Target, a bacterial addiction module antidote protein: MKHEINDFDPAEYLDNDEMIAGYLSDALETQDPAFIADAIGVVARAKGMKRVAEDAGVSRESLYRALSANGNPEFGTVLKVLASLNIKLIAQPDSVKPHNTAA

Starting nanobody binder, numbered sequentially: EVQLVESGGGVVQPGGSLRLSCAASGFTVGSGTMYWYRQAAGIERELIASISGSGRTFYVDSVKGRFTISRDNSENTMYLQMNSLRAEDTGLYYCARFIFEREPENPPIPYSRLYWGQGTLVTVSS

Predicted structure:
């Protein structure tokens, strides 16, 4: 059954690397594993789940399950997926919330 | 309630300048990435610029060097300064923001939604 999760699939609008990086950064800022896993899954679908799974060295089924809202992917898998997407993780101190101004 | 309201569009000659505004409510402009899209007649919306929560900017090649995205967190407003306008810049300009939300379930179901404003029309013609 086709289900309309909301009126828009985010993957439709993730059509370049900068859009993807911004989207993932926003998900990471939530500090919520479910949002983060789901967001990485959205990006993987936008880029092609088969290609991302191949690059990460996992099966498509395993990747789909791991990047669902209820998934708990191993960190190594997350890093391989991000590498396939040309994304690096960079640490920043949380002492800037919001950024020196009310952000 | 999340709301985005674009303004500043108008008619301008080639080579002219316009400054678009995107007034936001229901969220803080600086808490995440803001986007500008444009839509010419008969074509799908295309991303043209973005500014991240940390202030990192991105521009597509066709506007790079001519357009400048910025924001004013005290006014909760994003801007797009458009210089050296060309006929191909004609279109409806939208600002947009992804908001991460949860359905009320147990456990709550996460999703994200892209919110748009109504658009502001830019016409570049002699």
């Amino acid at each position: 059954m086709k289900h309309e999760i909301n009126d828009f699939d985010p993957a439709e609008y993730l059509d370049n690397d900068e859009m993807i990086a911004g989207y993932l950064s926003d998900a990471l800022e939530t500090q919520d594993p479910a949002f983060i896993a789901d967001a990485i899954g959205v990006v993987a679908r936008a880029k092609g789940m088969k290609r991302v799974a191949e690059d990460a060295g996992v099966s498509r089924e395993s990747l789909y399950r791991a990047l669902s809202a209820n998934g708990n992917p191993e960190f190594g898998t997350v890093l391989k997926v991000l590498a396939s997407l040309n994304i690096k993780l960079i640490a920043q101190p949380d002492s800037v919330k919001p950024h020196n101004t009310a952000a | 309630e999340v709301q985005l309201v674009e303004s500043g569009g108008g008619v301008v000659q080639p080579g002219g300048s316009l400054r678009l505004s995107c007034a936001a409510s229901g969220f803080t402009v600086g808490s995440g990435t803001m986007y500008w899209y444009r839509q010419a007649a008969g074509i799908e919306r295309e991303l043209i610029a973005s500014i991240s929560g940390s202030g990192r900017t991105f521009y597509v090649d066709s506007v790079k060097g001519r357009f400048t995205i910025s924001r004013d967190n005290s006014e909760n407003t994003m801007y797009l300064q458009m210089n050296s306008l060309r006929a191909e810049d004609t279109g409806l300009y939208y600002c947009a923001r992804f908001i991460f939300e949860r359905e009320p379930e147990n456990p709550p179901i996460p999703y994200s939604r892209l919110y748009w404003g109504q658009g502001t029309l830019v016409t570049v013609s002699s």

All structures and binding changes here are computed; none is measured in a laboratory.

## Variant 1

What happens with threonine in place of the binder's Tyr35 and leucine in place of Phe100?

Prediction: Computed binding goes down from the starting design. Thr35 still meets target Met19, but the smaller Leu100 loses target Asp26, Thr30 and Ala39, and the binder shifts. That lost coverage may be the cost, though neither mutation is tested alone.

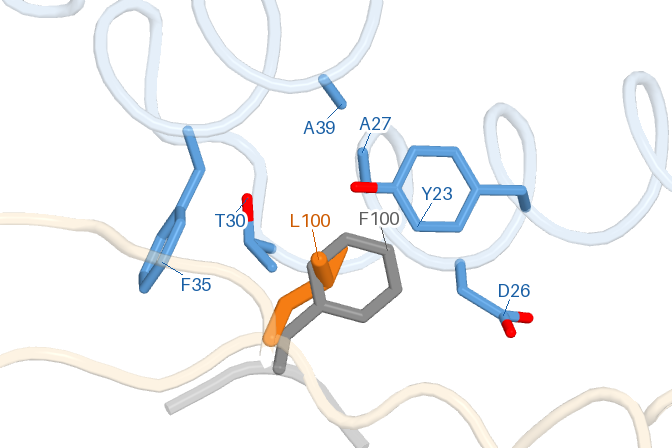
Leucine (orange) in place of binder Phe100 (gray), with target residues including Tyr23, Asp26 and Phe35 in blue. In every panel, a dashed line is a polar contact in that particular model; a bond that most other predictions lack is treated as absent in the text.

## Variant 2

What if the binder has asparagine in place of Ser31 and tyrosine in place of Phe58?

Prediction: Predicted affinity stays about level, so the start remains the working design. Position 31 has no lasting target contact either way, and both rings at 58 rest against target Glu18.

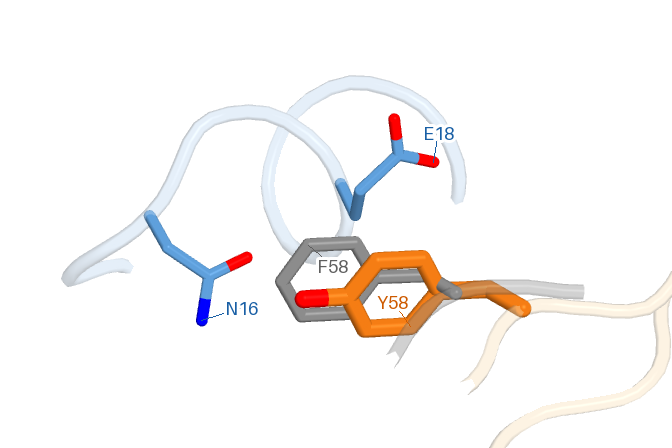
Tyrosine in place of binder Phe58, with target Asn16 and Glu18.

## Variant 3

How does the binder fare with glutamate in place of Phe100?

Prediction: Predicted affinity falls sharply. Phe100 covers a largely nonpolar target patch including Tyr23, Ala27 and Phe35, and also touches target Asp26. The variant cannot be placed reliably, but a negative charge probably suits neither the patch nor the aspartate.

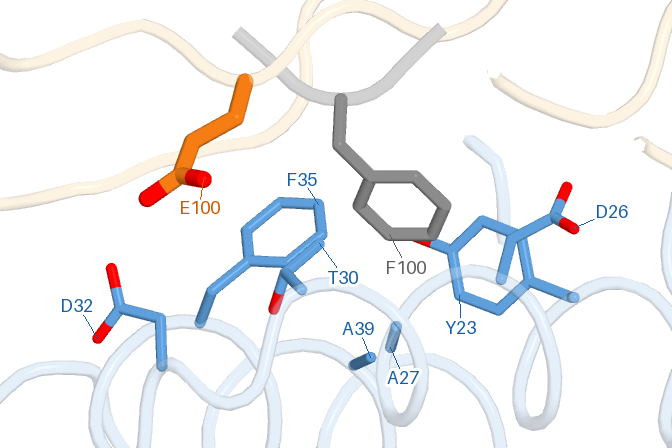
Glutamate in place of binder Phe100, with target Tyr23, Asp26 and Phe35.

## Variant 4

What comes of asparagine in place of the binder's Thr33 and tryptophan in place of Phe98?

Prediction: Computed binding goes up, and both mutations enter the working design. Asn33 keeps the hydrogen bonds to target Asp26 and also bonds to the backbone of target Gly22. The larger Trp98 holds target Pro10 and Tyr23 while trading Leu14 and Met19 for the rings of Phe8 and Tyr13. Either mutation could account for the gain.

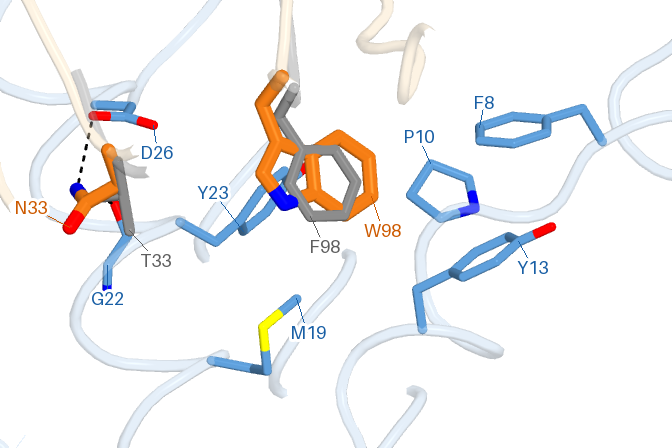
Tryptophan in place of binder Phe98 and asparagine in place of Thr33, with target Tyr13, Gly22 and Asp26.

## Variant 5

What does proline in place of the binder's Gly32 do?

Prediction: Predicted affinity rises, and the working design takes on Pro32. Both residues only graze target Asp26, so contacts do not explain this. Proline restricts the backbone and may steady the loop carrying binder Asn33.

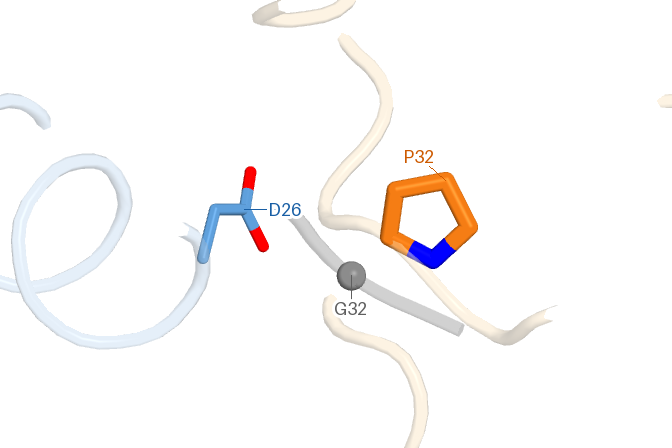
Proline in place of binder Gly32, with target Asp26.

## Variant 6

How about tyrosine in place of the binder's Phe100?

Prediction: Computed binding goes down. Tyrosine keeps the ring's contacts and adds a hydrogen bond to the backbone of target Tyr23, so the contacts show no loss. Perhaps taking the hydroxyl out of water costs more than the bond repays.

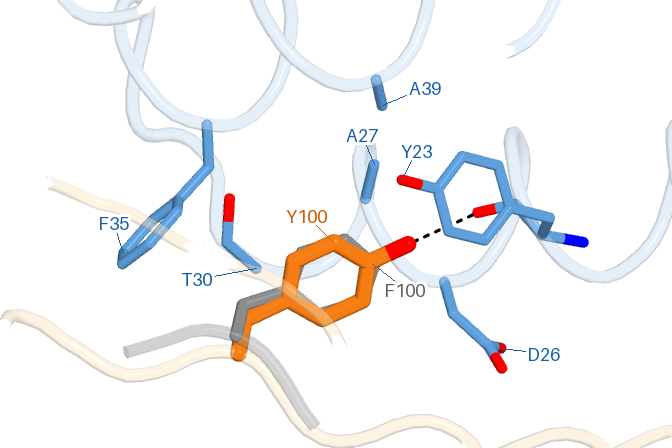
Tyrosine in place of binder Phe100, with target Tyr23, Ala27 and Phe35.

## Variant 7

What follows from threonine in place of the binder's Arg102 and glutamine in place of Leu114?

Prediction: With this pair, predicted affinity falls. Thr102 still meets target Phe35 but cannot form arginine's salt bridge to target Asp32. Polar Gln114 only brushes target Phe8 and Tyr13, where leucine sits snugly. Either loss could matter.

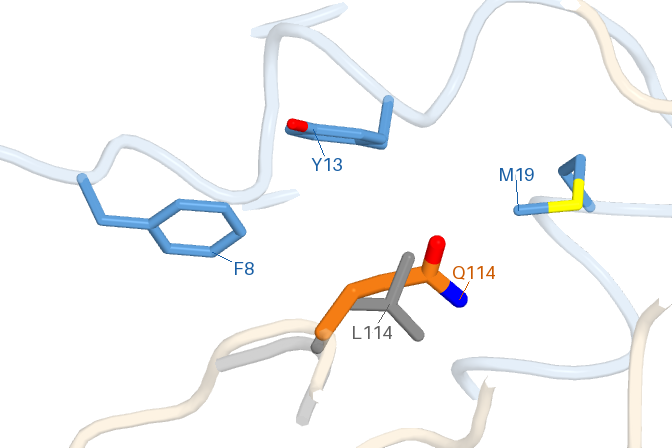
Glutamine in place of binder Leu114, with target Phe8, Tyr13 and Met19.

## Variant 8

What does tyrosine in place of the binder's Phe58 do by itself?

Prediction: Computed binding is essentially unchanged, and Phe58 stays. The binder shifts, but the ring still lies against target Glu18, suggesting that the hydroxyl adds little.

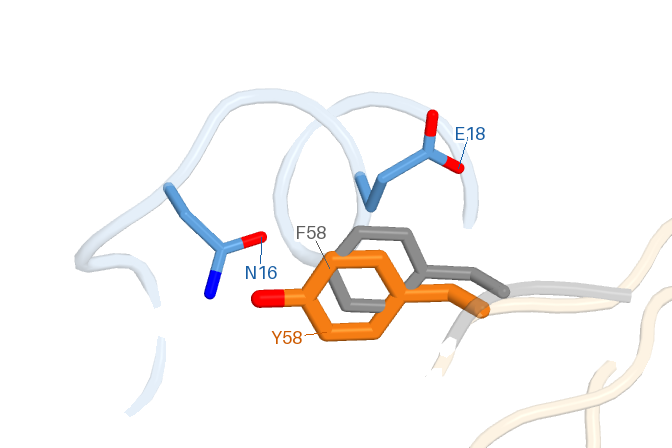
Tyrosine in place of binder Phe58, with target Asn16 and Glu18.

## Variant 9

What if the binder carries methionine in place of Pro110 and tyrosine in place of Leu114?

Prediction: Computed binding goes down steeply. Met110 keeps target Ala34 and Phe35 but loses Ala69, while Tyr114 adds target Met19. The binder moves, and its Arg113 leaves target Phe8. Extra bulk at either position may disturb the fit.

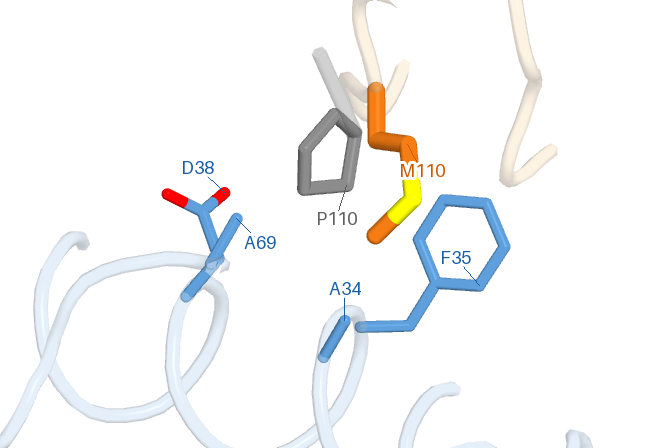
Methionine in place of binder Pro110, with target Ala34, Phe35 and Ala69.

## Variant 10

What happens with histidine in place of the binder's Trp98 and tyrosine in place of Pro107?

Prediction: Predicted affinity falls a long way, and no dependable bound structure emerges. In the working design, Trp98 spans target Phe8, Pro10, Tyr13, Leu14, Met19 and Tyr23, while Pro107 has no stable contact. The smaller, more polar histidine is thus the likelier cause, though Tyr107 could alter the loop.

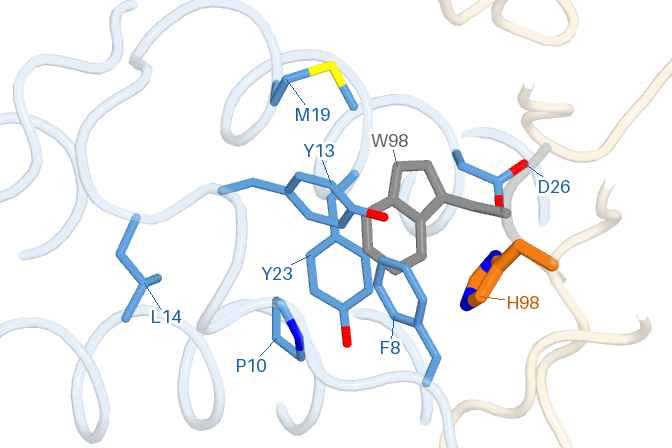
Histidine in place of binder Trp98, with target Pro10, Tyr13 and Tyr23.

## Variant 11

How does the binder respond to threonine in place of Tyr111 and arginine in place of Ser112?

Prediction: There is a large fall in predicted affinity. Arg112 gains a salt bridge to target Asp38, but loses serine's hydrogen bond to target Tyr23 and approaches the like-charged target Arg45. Position 111 touches the target only lightly either way. Crowding and repulsion may explain why the binder shifts and sheds other contacts, though Thr111 could contribute.

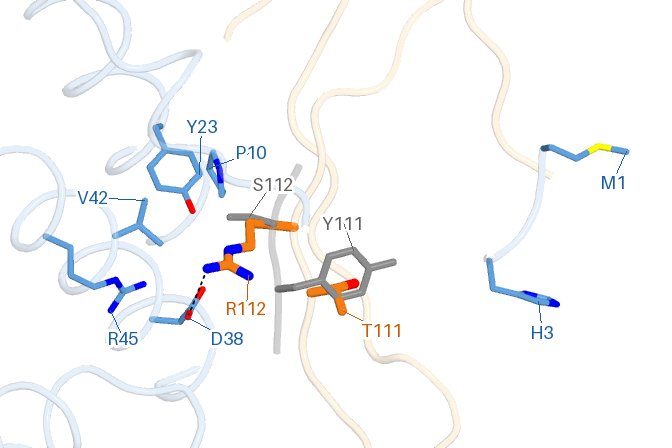
Arginine in place of binder Ser112 and threonine in place of Tyr111, with target Tyr23, Asp38 and Arg45.

## Variant 12

What is the effect of valine in place of the binder's Leu114?

Prediction: Computed binding goes down. Valine keeps target Tyr13 but misses target Phe8, which binder Trp98 also loses as the complex shifts. Leucine's longer reach seems to fit these rings better.

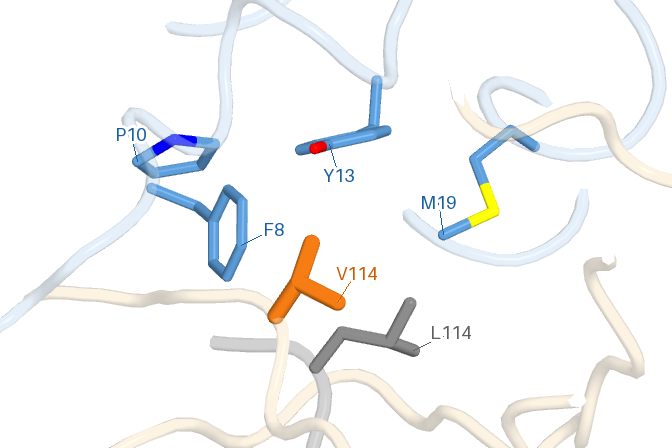
Valine in place of binder Leu114, with target Phe8 and Tyr13.

## Variant 13

How about valine in place of the binder's Pro110 and tyrosine in place of Arg113?

Prediction: Predicted affinity rises, and both mutations are carried forward. Val110 keeps target Phe35 and Ala69 and exchanges Ala34 for Asp38. Tyr113 only skims target Asp7 and Phe8, whereas arginine rests on Phe8. The binder resettles: its Tyr37 and Leu114 gain target Met19 and its Pro107 gains target Asn70, while some contacts with target Phe8 and Phe35 lapse. The gain may come from this overall fit, and neither mutation can be credited alone.

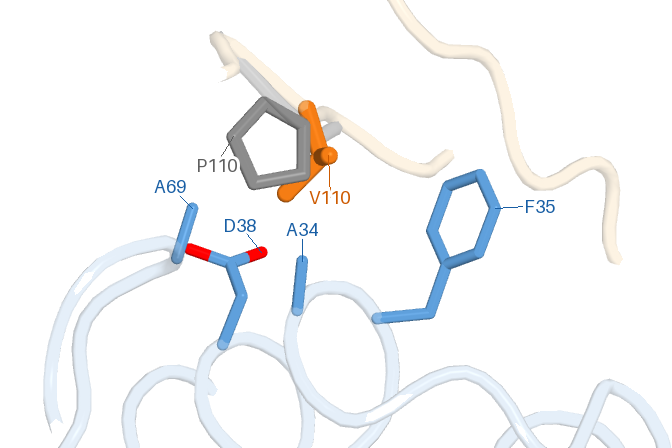
Valine in place of binder Pro110, with target Phe35, Asp38 and Ala69.

## Variant 14

What comes of glycine in place of the binder's Pro32 and lysine in place of Tyr113?

Prediction: Predicted affinity falls. Lys113 loses the light touch on target Asp7 and Phe8, and binder Arg56 loses its salt bridge to target Glu18. Gly32 still grazes target Asp26, but undoing variant 5 probably contributes.

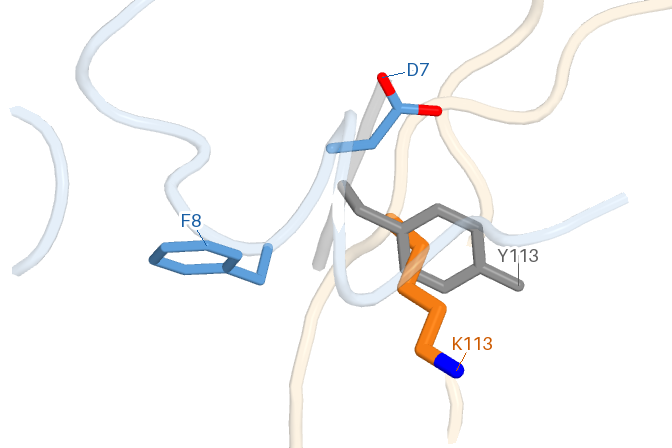
Lysine in place of binder Tyr113, with target Asp7 and Phe8.

## Variant 15

What does arginine in place of the binder's Val110 do?

Prediction: Computed binding holds roughly steady, so Val110 stays. Arginine forms a salt bridge to target Asp32 and meets Ala34 and Phe35, but contacts with target Asp38, Ala69 and, through binder Pro107, Asn70 disappear. The gains and losses may cancel.

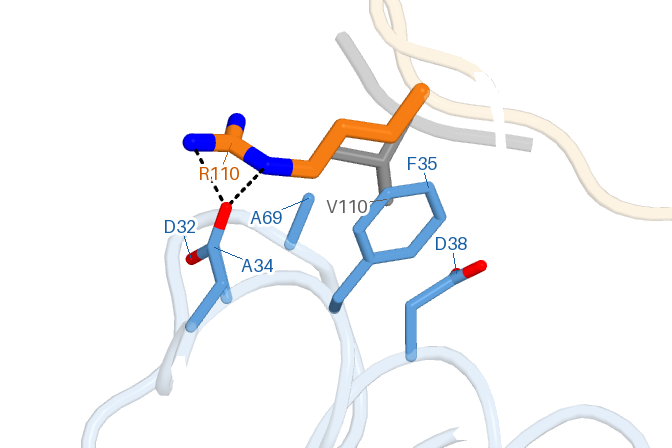
Arginine in place of binder Val110, with target Asp32, Ala34 and Phe35.

## Variant 16

What happens with tyrosine in place of the binder's Val110?

Prediction: Predicted affinity hardly moves, and the working design stands. Tyrosine keeps target Phe35 and Ala69 and swaps Asp38 for Ala34, while binder Pro107 loses target Asn70. This position appears to accept quite different side chains.

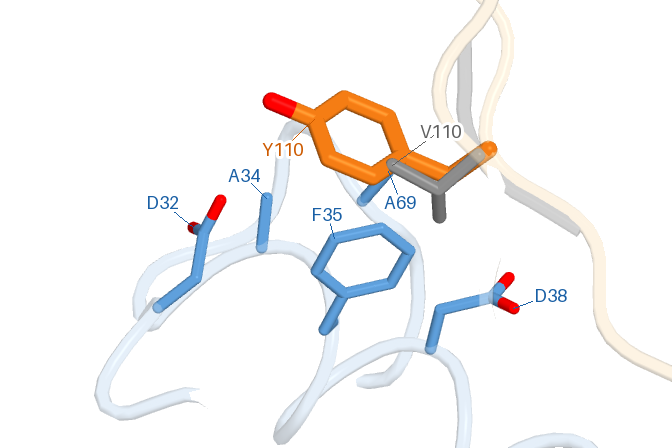
Tyrosine in place of binder Val110, with target Ala34, Phe35 and Ala69.

## What the target wants

The best design is variant 13, with predicted affinity far above the start. It carries Pro32, Asn33, Trp98, Val110 and Tyr113.

Final sequence: EVQLVESGGGVVQPGGSLRLSCAASGFTVGSPNMYWYRQAAGIERELIASISGSGRTFYVDSVKGRFTISRDNSENTMYLQMNSLRAEDTGLYYCARWIFEREPENPPIVYSYLYWGQGTLVTVSS

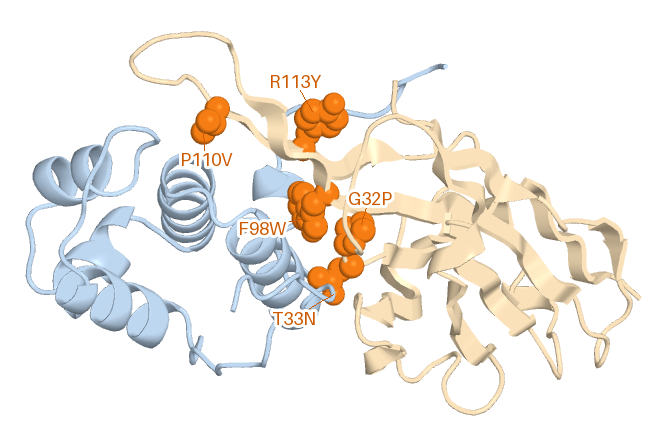
The final complex, with the target pale blue, the binder pale orange and side chains that differ from the start as orange spheres.

The predictions favor large, hydrophobic rings at the heart of the binder's interface: Trp98 against target Pro10, Tyr13, Leu14, Met19 and Tyr23, and Phe100 against target Tyr23, Ala27 and Phe35. Beside them, they favor a medium nonpolar side chain, Leu114, on target Tyr13 and Met19. Binder Tyr35, Tyr37 and Leu47 also surround that methionine.

Around this core, the favored binder has polar partners: Asn33 for target Gly22 and Asp26, a small Ser112 for target Tyr23, and Arg56 and Arg102 for target Glu18 and Asp32, respectively. Proline is preferred to glycine at binder position 32, while 58 accepts phenylalanine or tyrosine and 110 accepts valine, arginine or tyrosine.

In the binder, the predictions argue against glutamate or tyrosine at 100 and valine at 114. With less certainty, because these mutations come paired with others, they also disfavor histidine at 98, leucine at 100, threonine at 102, arginine at 112, and glutamine or tyrosine at 114.